The target was phosphoribosylpyrophosphate synthetase from Chitinophagaceae.

Target sequence: MTTQPTFDTMSEAVAGLRQLGYSYDLNLEDTCLRYAEGQLVLYPADFQIDYVFRFEGETDPGDENVVYAIASPLYAIKGILVSAYGVYADAMCEQMLRKLQFHQ

Starting minibinder sequence: PSEESERVLRYIEEYEESLSPEERRRLLRRMAEVAPYMESERGRLAAHFVKVYWESDNPEAAARIKAAVKDILDGMGEEELDRFFEQLREIQQ

The predicted pose of the binder on its target:
């Protein structure tokens, strides 16, 4: 079972991932992912990336939007990270950059 | 808040330690049945991690899960925490 879902738009990807059980909305920070309410922190070792979907920005082709399907076996959760790739990458620590850029 | 959240966390830790395997299985079933009725989203999230904590056989994972529960409880207001604790204690009954 190696079939990956496909989506035409970012909105469809988010909706589709929610239907697949990725129900937690995650925010990117320099050293971790944070659940939107701020109660849960996932460091690079705490999560894995199941799928990655890339969408170009409509106004600037260099502005890539990326949707990650994230799983954390440690906390028994699955969530979604939406990231507008850009200047924030300069603030991320090396472990987070390697994780998100190389899908590790 | 931090004193009360520490008290709640200690209850969670100590309660599980006192259970027989059969009592533990019954507790986990009741957690799954009650968790949707926690009054807040944070309460439902905390209940989820309490269940995962009680299910864990890995001490390092258990410690990290317990820390996650603490963070959630510390983020609760006093009334929210009191209600969560009341609901958690009702699962015993």
């Amino acid at each position: 079972m190696t079939t990956q879902p496909t989506f035409d738009t970012m909105s469809e990807a988010v909706a589709g991932l929610r239907q697949l059980g990725y129900s937690y909305d995650l925010n990117l920070e320099d050293t971790c992912l944070r659940y939107a309410e701020g109660q849960l922190v996932l460091y690079p070792a705490d999560f894995q990336i199941d799928y990655v979907f890339r969408f170009e920005g409509e106004t600037d082709p260099g502005d890539e939007n990326v949707v990650y399907a994230i799983a954390s076996p440690l906390y028994a959760i699955k969530g979604i990270l939406v990231s507008a790739y850009g200047v924030y990458a300069d603030a991320m620590c090396e472990q987070m950059l390697r994780k998100l850029q190389f899908h590790q | 808040p931090s004193e009360e959240s520490e008290r709640v966390l200690r209850y969670i830790e100590e309660y599980e330690e006192s259970l027989s395997p059969e009592e533990r299985r019954r507790l986990l079933r009741r957690m799954a049945e009650v968790a949707p009725y926690m009054e807040s989203e944070r309460g439902r999230l905390a209940a989820h991690f309490v269940k995962v904590y009680w299910e864990s056989d890995n001490p390092e994972a258990a410690a990290r899960i317990k820390a996650a529960v603490k963070d959630i409880l510390d983020g609760m207001g006093e009334e929210e925490l009191d209600r969560f604790f009341e609901q958690l204690r009702e699962i015993q009954q």

All structures and outcomes described here came from computational prediction, not from experiment.

The first step made the binder substitutions Ala61→Gln and Ile72→Leu, and their predicted effect was to strengthen binding greatly. The starting design had no reliable docked arrangement, whereas this variant did. On binder helix 4, Gln61 hydrogen-bonded to the backbone of target Leu74 and rested against that residue, while Leu72 met target Gln39. Glutamine offers reach and a hydrogen-bond donor that alanine lacks, though either change could have driven the gain. This variant became the parent sequence.

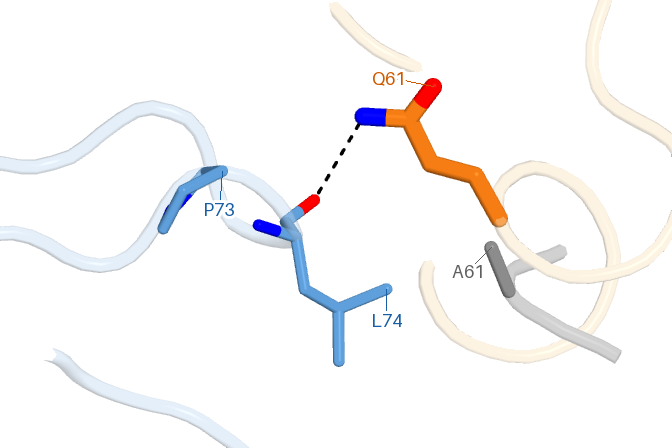
Ala61→Gln near target Pro73 and Leu74, with the old side chain gray, the new one orange and target residues blue. Here and below, any dashes link polar atoms that lie close in one sampled model; some don't hold up in repeat predictions, and the text doesn't count them.

The next step paired His48→Leu with Arg64→Phe, and the prediction amounted to a major setback. In the parent sequence, His48 on helix 3 hydrogen-bonded to the backbone of target Tyr75 and Ala76, and Arg64 on helix 4 formed a salt bridge with target Asp46. Neither hydrophobic replacement could supply those bonds, which may explain why the variant could not be docked reliably.

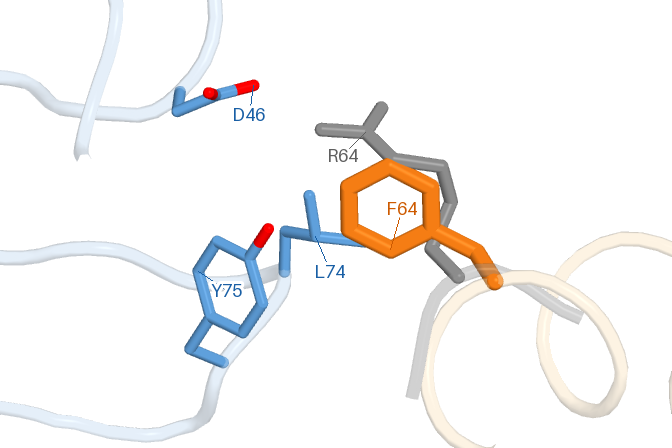
Arg64→Phe, overlaid on the parent's pose, with target Asp46, Leu74 and Tyr75.

For Arg42→Ile with His48→Arg, the predicted consequence for complex formation was a large loss. Arg42 on helix 3 had leaned on target Gln39, but no clear binding mode remained. Arginine can donate hydrogen bonds, so if position 48 was responsible, histidine's compact shape probably mattered as well as its polarity.

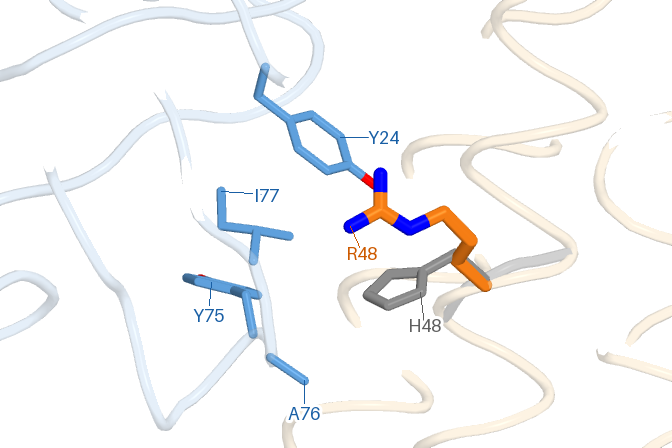
His48→Arg, overlaid on the parent's pose, with target Tyr75 and Ala76.

What His48→Val and Arg64→Trp did, in essence, was sharply reduce predicted binding. The variant's placement became uncertain. Valine has no polar side-chain atoms for the target backbone. Tryptophan might have covered target Leu74, as Arg64 had, but offered no charge to target Asp46.

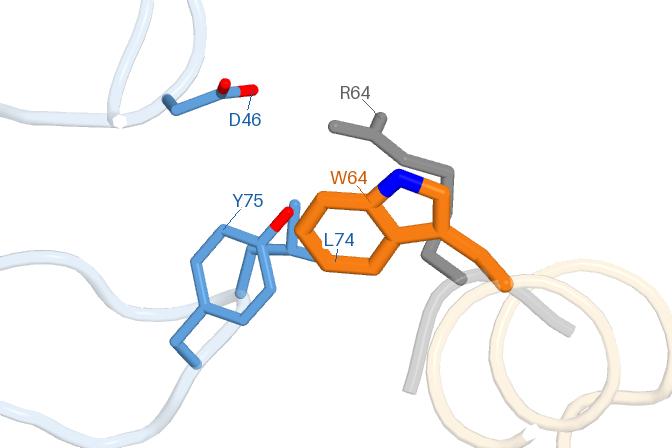
Arg64→Trp, overlaid on the parent's pose, with target Asp46 and Leu74.

The binder bearing Leu45→Val and Ile65→Val was predicted to hold the target less well than the parent sequence. Val45 on helix 3 still lay against target Tyr24 and Tyr35, and Val65 on helix 4 against target Tyr75. However, binder Arg42 and Leu72 both lost touch with target Gln39. The smaller side chains may have shifted how the helices sat, and the parent sequence was kept.

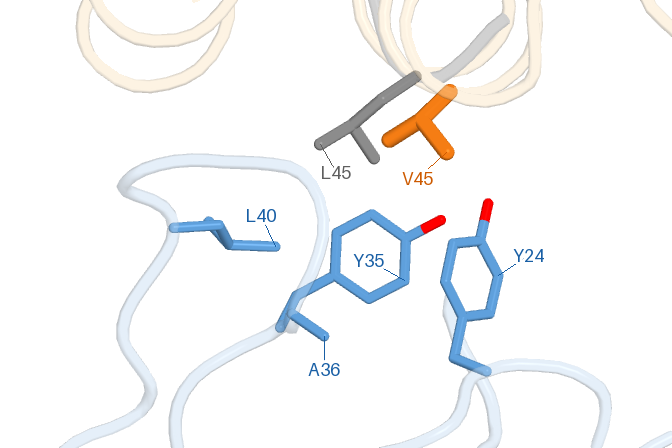
Leu45→Val with target Tyr24, Tyr35 and Leu40.

With Arg42→Gln and His48→Trp, predicted affinity trailed far behind that of the parent sequence. No dependable complex emerged. Tryptophan retains a ring NH, but its bulk may not have fitted where histidine met target Tyr75 and Ala76. Shortening residue 42 could also have cost its contact with target Gln39.

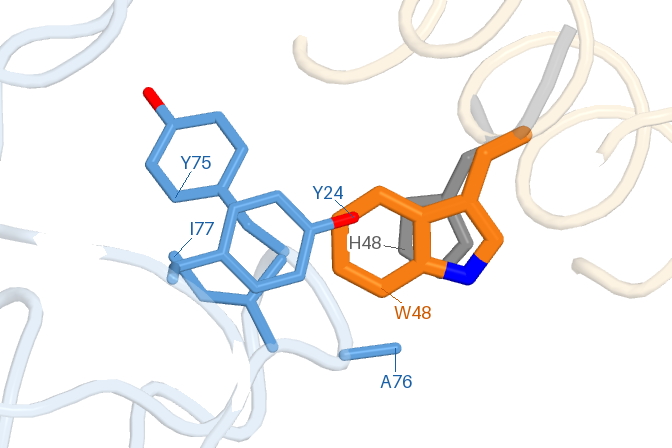
His48→Trp, overlaid on the parent's pose, with target Tyr75, Ala76 and Ile77.

Ser40→Thr and Gln61→Arg together left predicted binding about as it was. Binder loop residue 40 had no lasting target contact in either form. Arg61 kept glutamine's interactions with target Leu74 and also bonded to the backbone of target Pro73, while binder Ile65 gained contact with that same leucine. These additions brought no clear benefit, so neither substitution was adopted at this step.

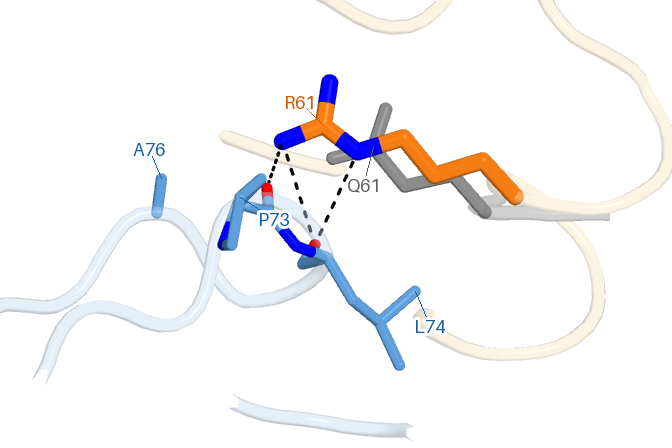
Gln61→Arg with target Pro73 and Leu74.

The summary for His48→Lys with Ala68→Val was a severe predicted setback. The model no longer settled on a complex. Flexible lysine may have been unable to reproduce histidine's bonds to the target backbone. Ala68 on helix 4 had only grazed target Tyr75, and branched valine is less at home in a helix.

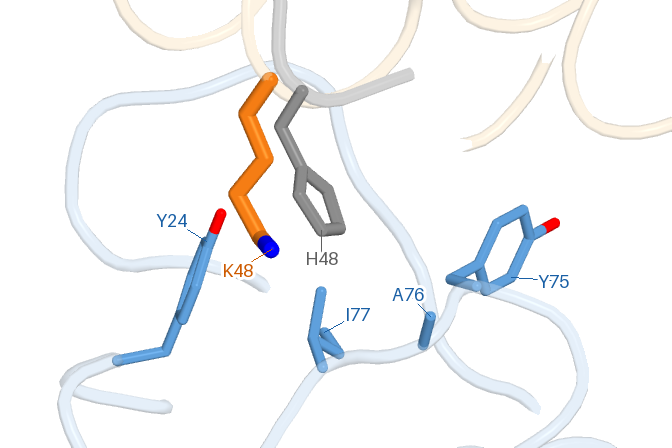
His48→Lys with target Tyr24, Tyr75 and Ala76.

For Val52→Phe and Arg64→Glu, the computed result for complex formation was a heavy loss. Val52 on helix 3 had sat against target Ala76, where a phenyl ring might have been crowded. Glutamate put a negative charge where arginine had paired with target Asp46. Either could account for the lack of a trustworthy pose.

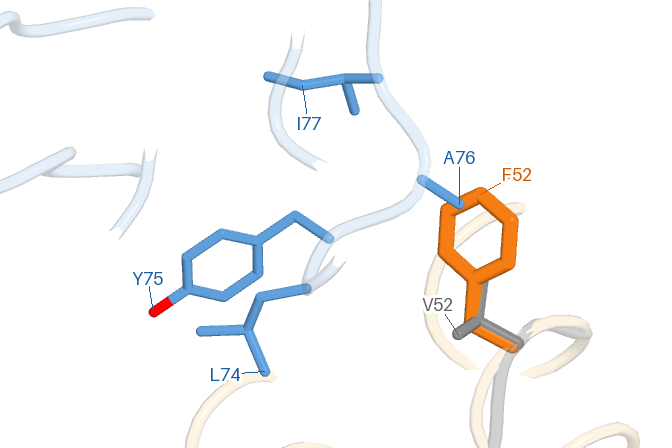
Val52→Phe, overlaid on the parent's pose, with target Tyr75 and Ala76.

Arg42→Lys and Leu45→Glu essentially cut predicted binding by a wide margin. The docking became unreliable. Lysine preserved the charge at position 42, so suspicion fell more on glutamate, which would be costly to bury against target Tyr24 and Tyr35. The two substitutions were not tested separately.

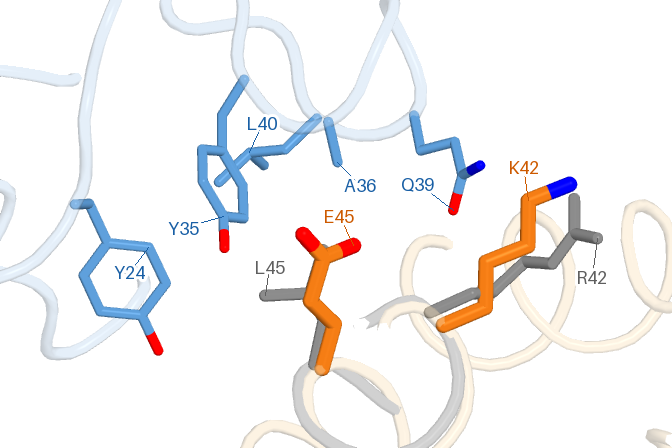
Leu45→Glu and Arg42→Lys, overlaid on the parent's pose, with target Tyr24, Tyr35 and Gln39.

A binder carrying Gln61→Ile and Arg64→Pro was expected to stick far worse than the parent sequence. It had no well-defined position on the target. Neither side chain could maintain the earlier bonds to the target's Leu74 backbone and Asp46, and proline within helix 4 probably distorted the helix too.

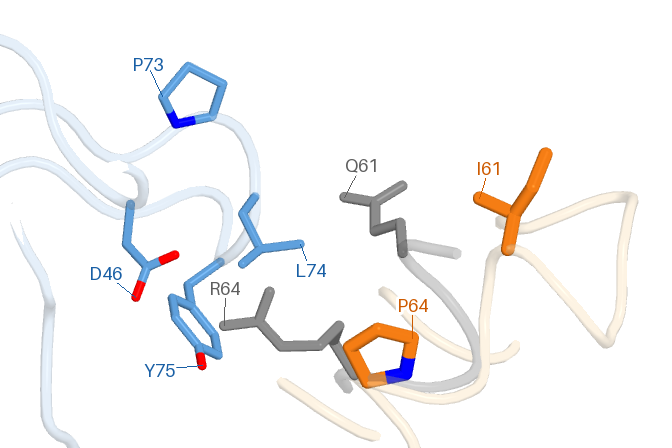
Gln61→Ile and Arg64→Pro, overlaid on the parent's pose, with target Asp46 and Leu74.

The affinity modelled for Phe49→Tyr with Gln61→Lys fell well below that of the parent sequence. No convincing interface formed. Phe49 on helix 3 had nestled against target Leu40 and Tyr75, where an added hydroxyl may have lacked room or a partner. Lysine might also have engaged the target backbone less well than glutamine or arginine.

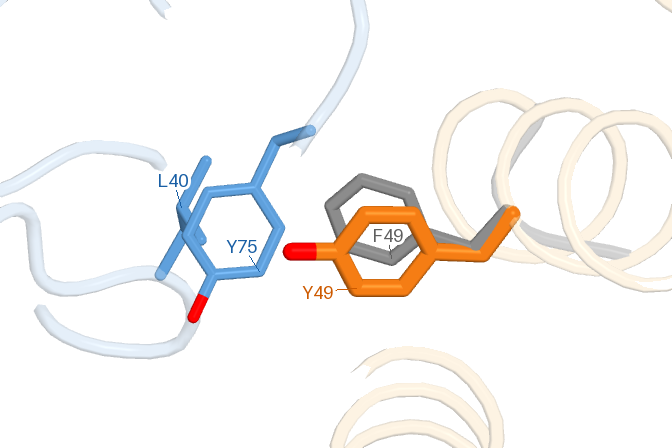
Phe49→Tyr, overlaid on the parent's pose, with target Leu40 and Tyr75.

What Leu45→Tyr and Val52→Ser did to predicted binding was weaken it greatly. The binder again lacked a reliable placement. Tyrosine was perhaps too large for leucine's place against target Tyr24 and Tyr35, while serine offered less nonpolar surface to target Ala76.

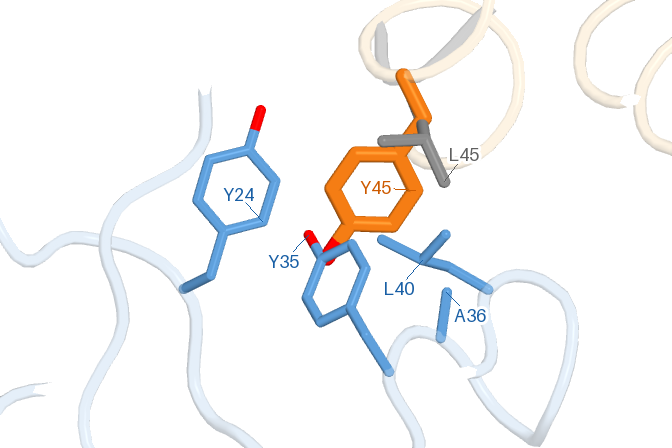
Leu45→Tyr, overlaid on the parent's pose, with target Tyr24 and Tyr35.

The verdict on Ser40→Thr with Phe49→Leu was a predicted improvement. Thr40 still made no persistent target contact. Leu49 stayed against target Tyr75 but gave up phenylalanine's contact with target Leu40, which binder Leu45 now reached. The smaller side chain may have let helix 3 settle more comfortably, although the contacts did not establish this. Both substitutions entered the parent sequence.

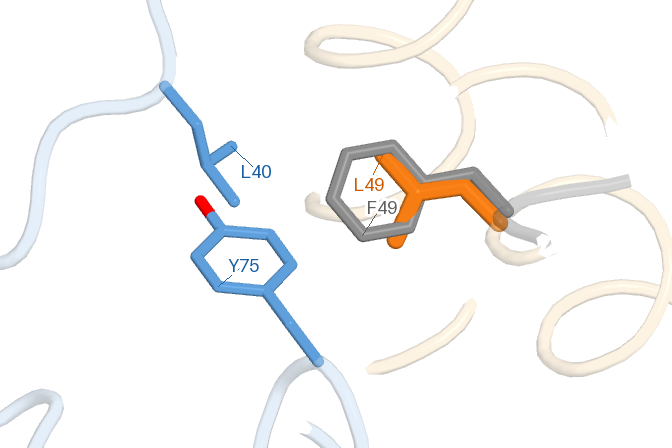
Phe49→Leu with target Leu40 and Tyr75.

For Glu41→Tyr and Leu45→Trp, the modelled effect on complex formation was a large loss. Glu41 on helix 3 had hydrogen-bonded to target Tyr35, whereas Tyr41 lay against target Glu37 and Gln39. Trp45 left target Tyr24 and Tyr35 for Tyr75 and Ile77, keeping Leu40. Binder Gln61 gained a bond to the backbone of target Pro73, but His48 and Gln61 no longer packed against target Ala76 and Leu74, respectively. The larger rings appeared to have pushed the interface out of register.

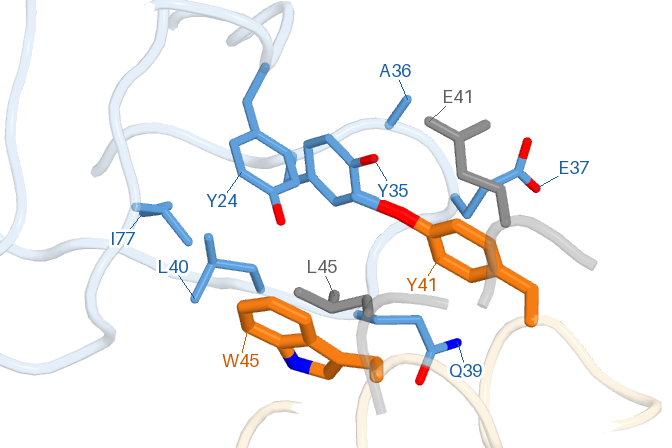
Leu45→Trp and Glu41→Tyr with target Tyr24, Tyr35, Glu37 and Ile77.

What Glu41→Pro and Gln61→Arg did, basically, was boost predicted binding. Glu41 had been close to the like-charged target Glu37. Pro41 instead packed against that residue and hydrogen-bonded to target Tyr35 through its own backbone. Proline is often tolerated at the start of a helix, as here. Arg61 again reached the backbone of target Pro73 as well as Leu74. Its earlier neutral showing suggested that Pro41 contributed, though that step used a different background. Removing the charge was evidently no guarantee, given the Tyr41 variant. Both substitutions were carried forward.

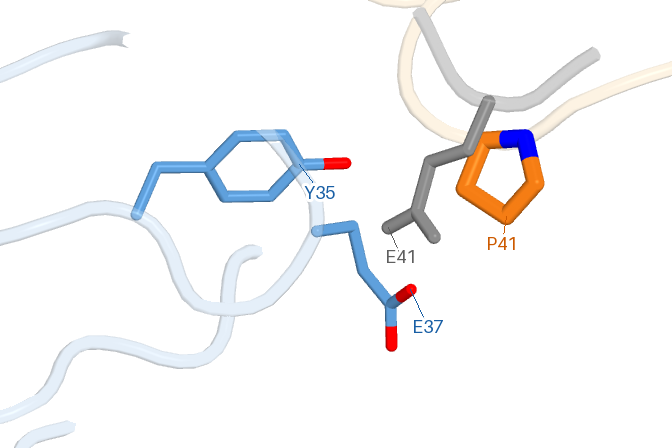
Glu41→Pro with target Tyr35 and Glu37.

The binder with Arg64→Asn and Leu72→Met was predicted to grip the target much more weakly than the parent sequence. Its pose could not be trusted. Short, neutral asparagine could not replace the salt bridge to target Asp46, and methionine may have fitted less snugly than Leu72, which by then lay against target Gly38 and Gln39.

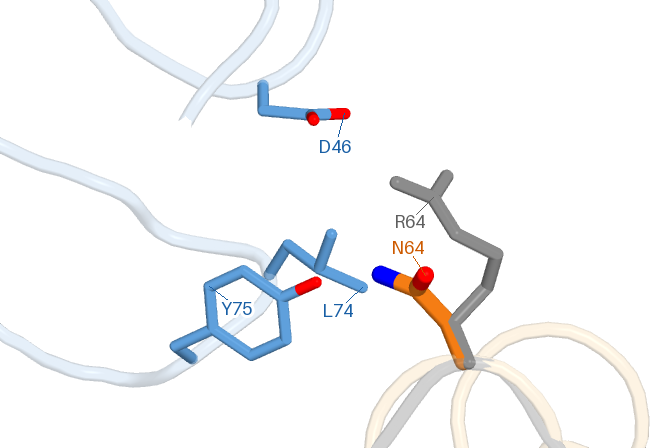
Arg64→Asn, overlaid on the parent's pose, with target Asp46 and Leu74.

For Pro41→Asp with Ala68→Trp, expected affinity fell far short of the parent sequence's. No credible binding mode remained. Aspartate restored a negative charge near target Glu37, and tryptophan probably overfilled the space where Ala68 now packed against target Tyr75.

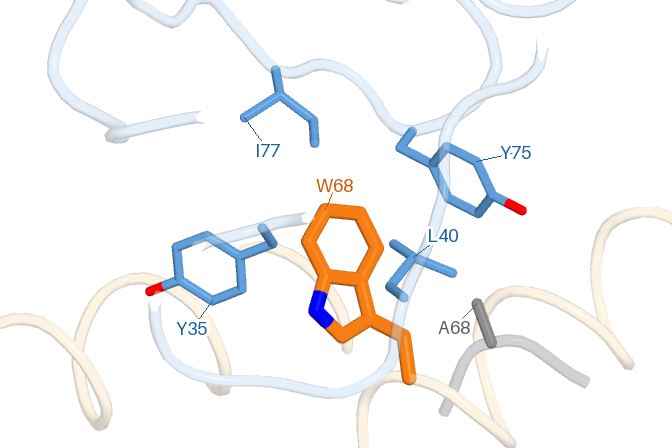
Ala68→Trp with target Tyr35, Leu40, Tyr75 and Ile77.

The best design overall carried Ser40→Thr, Glu41→Pro, Phe49→Leu, Ala61→Arg and Ile72→Leu. It was predicted to bind far better than the starting design, with a confidently modelled interface.

Final sequence: PSEESERVLRYIEEYEESLSPEERRRLLRRMAEVAPYMETPRGRLAAHLVKVYWESDNPERAARIKAAVKDLLDGMGEEELDRFFEQLREIQQ

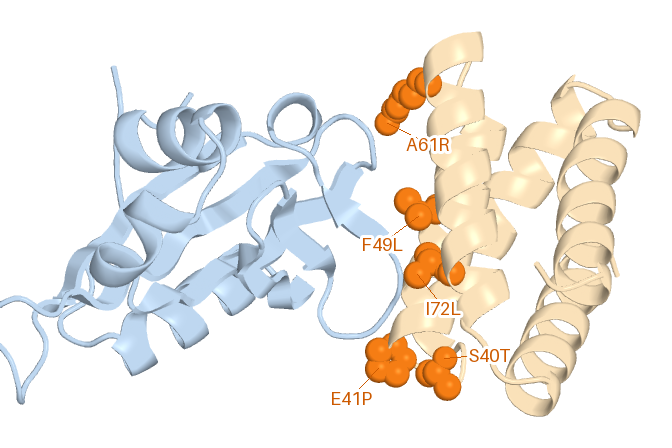
The whole final complex, with the target pale blue, the binder pale orange and side chains that differ from the start as orange spheres.

The predictions favored a binder that presented helices 3 and 4 with moderately sized nonpolar side chains: Leu45 against target Tyr24, Tyr35 and Leu40, and Leu49, Ile65 and small Ala68 against target Tyr75. Around these, they favored His48 bonding to the backbone of target Tyr75 and Ala76, Arg61 to that of target Pro73 and Leu74, and Arg64 pairing with target Asp46. Pro41 suited target Tyr35 and Glu37, while binder Arg42, Asp71 and Leu72 covered the target's Gly38–Gln39 loop.

They disfavored every variant that replaced His48 or Arg64, along with those placing aromatic rings at binder positions 45, 52 or 68, or a negative charge at 41 or 45. Because substitutions always came in pairs, these preferences remained inferences, best supported at positions 45, 48 and 64.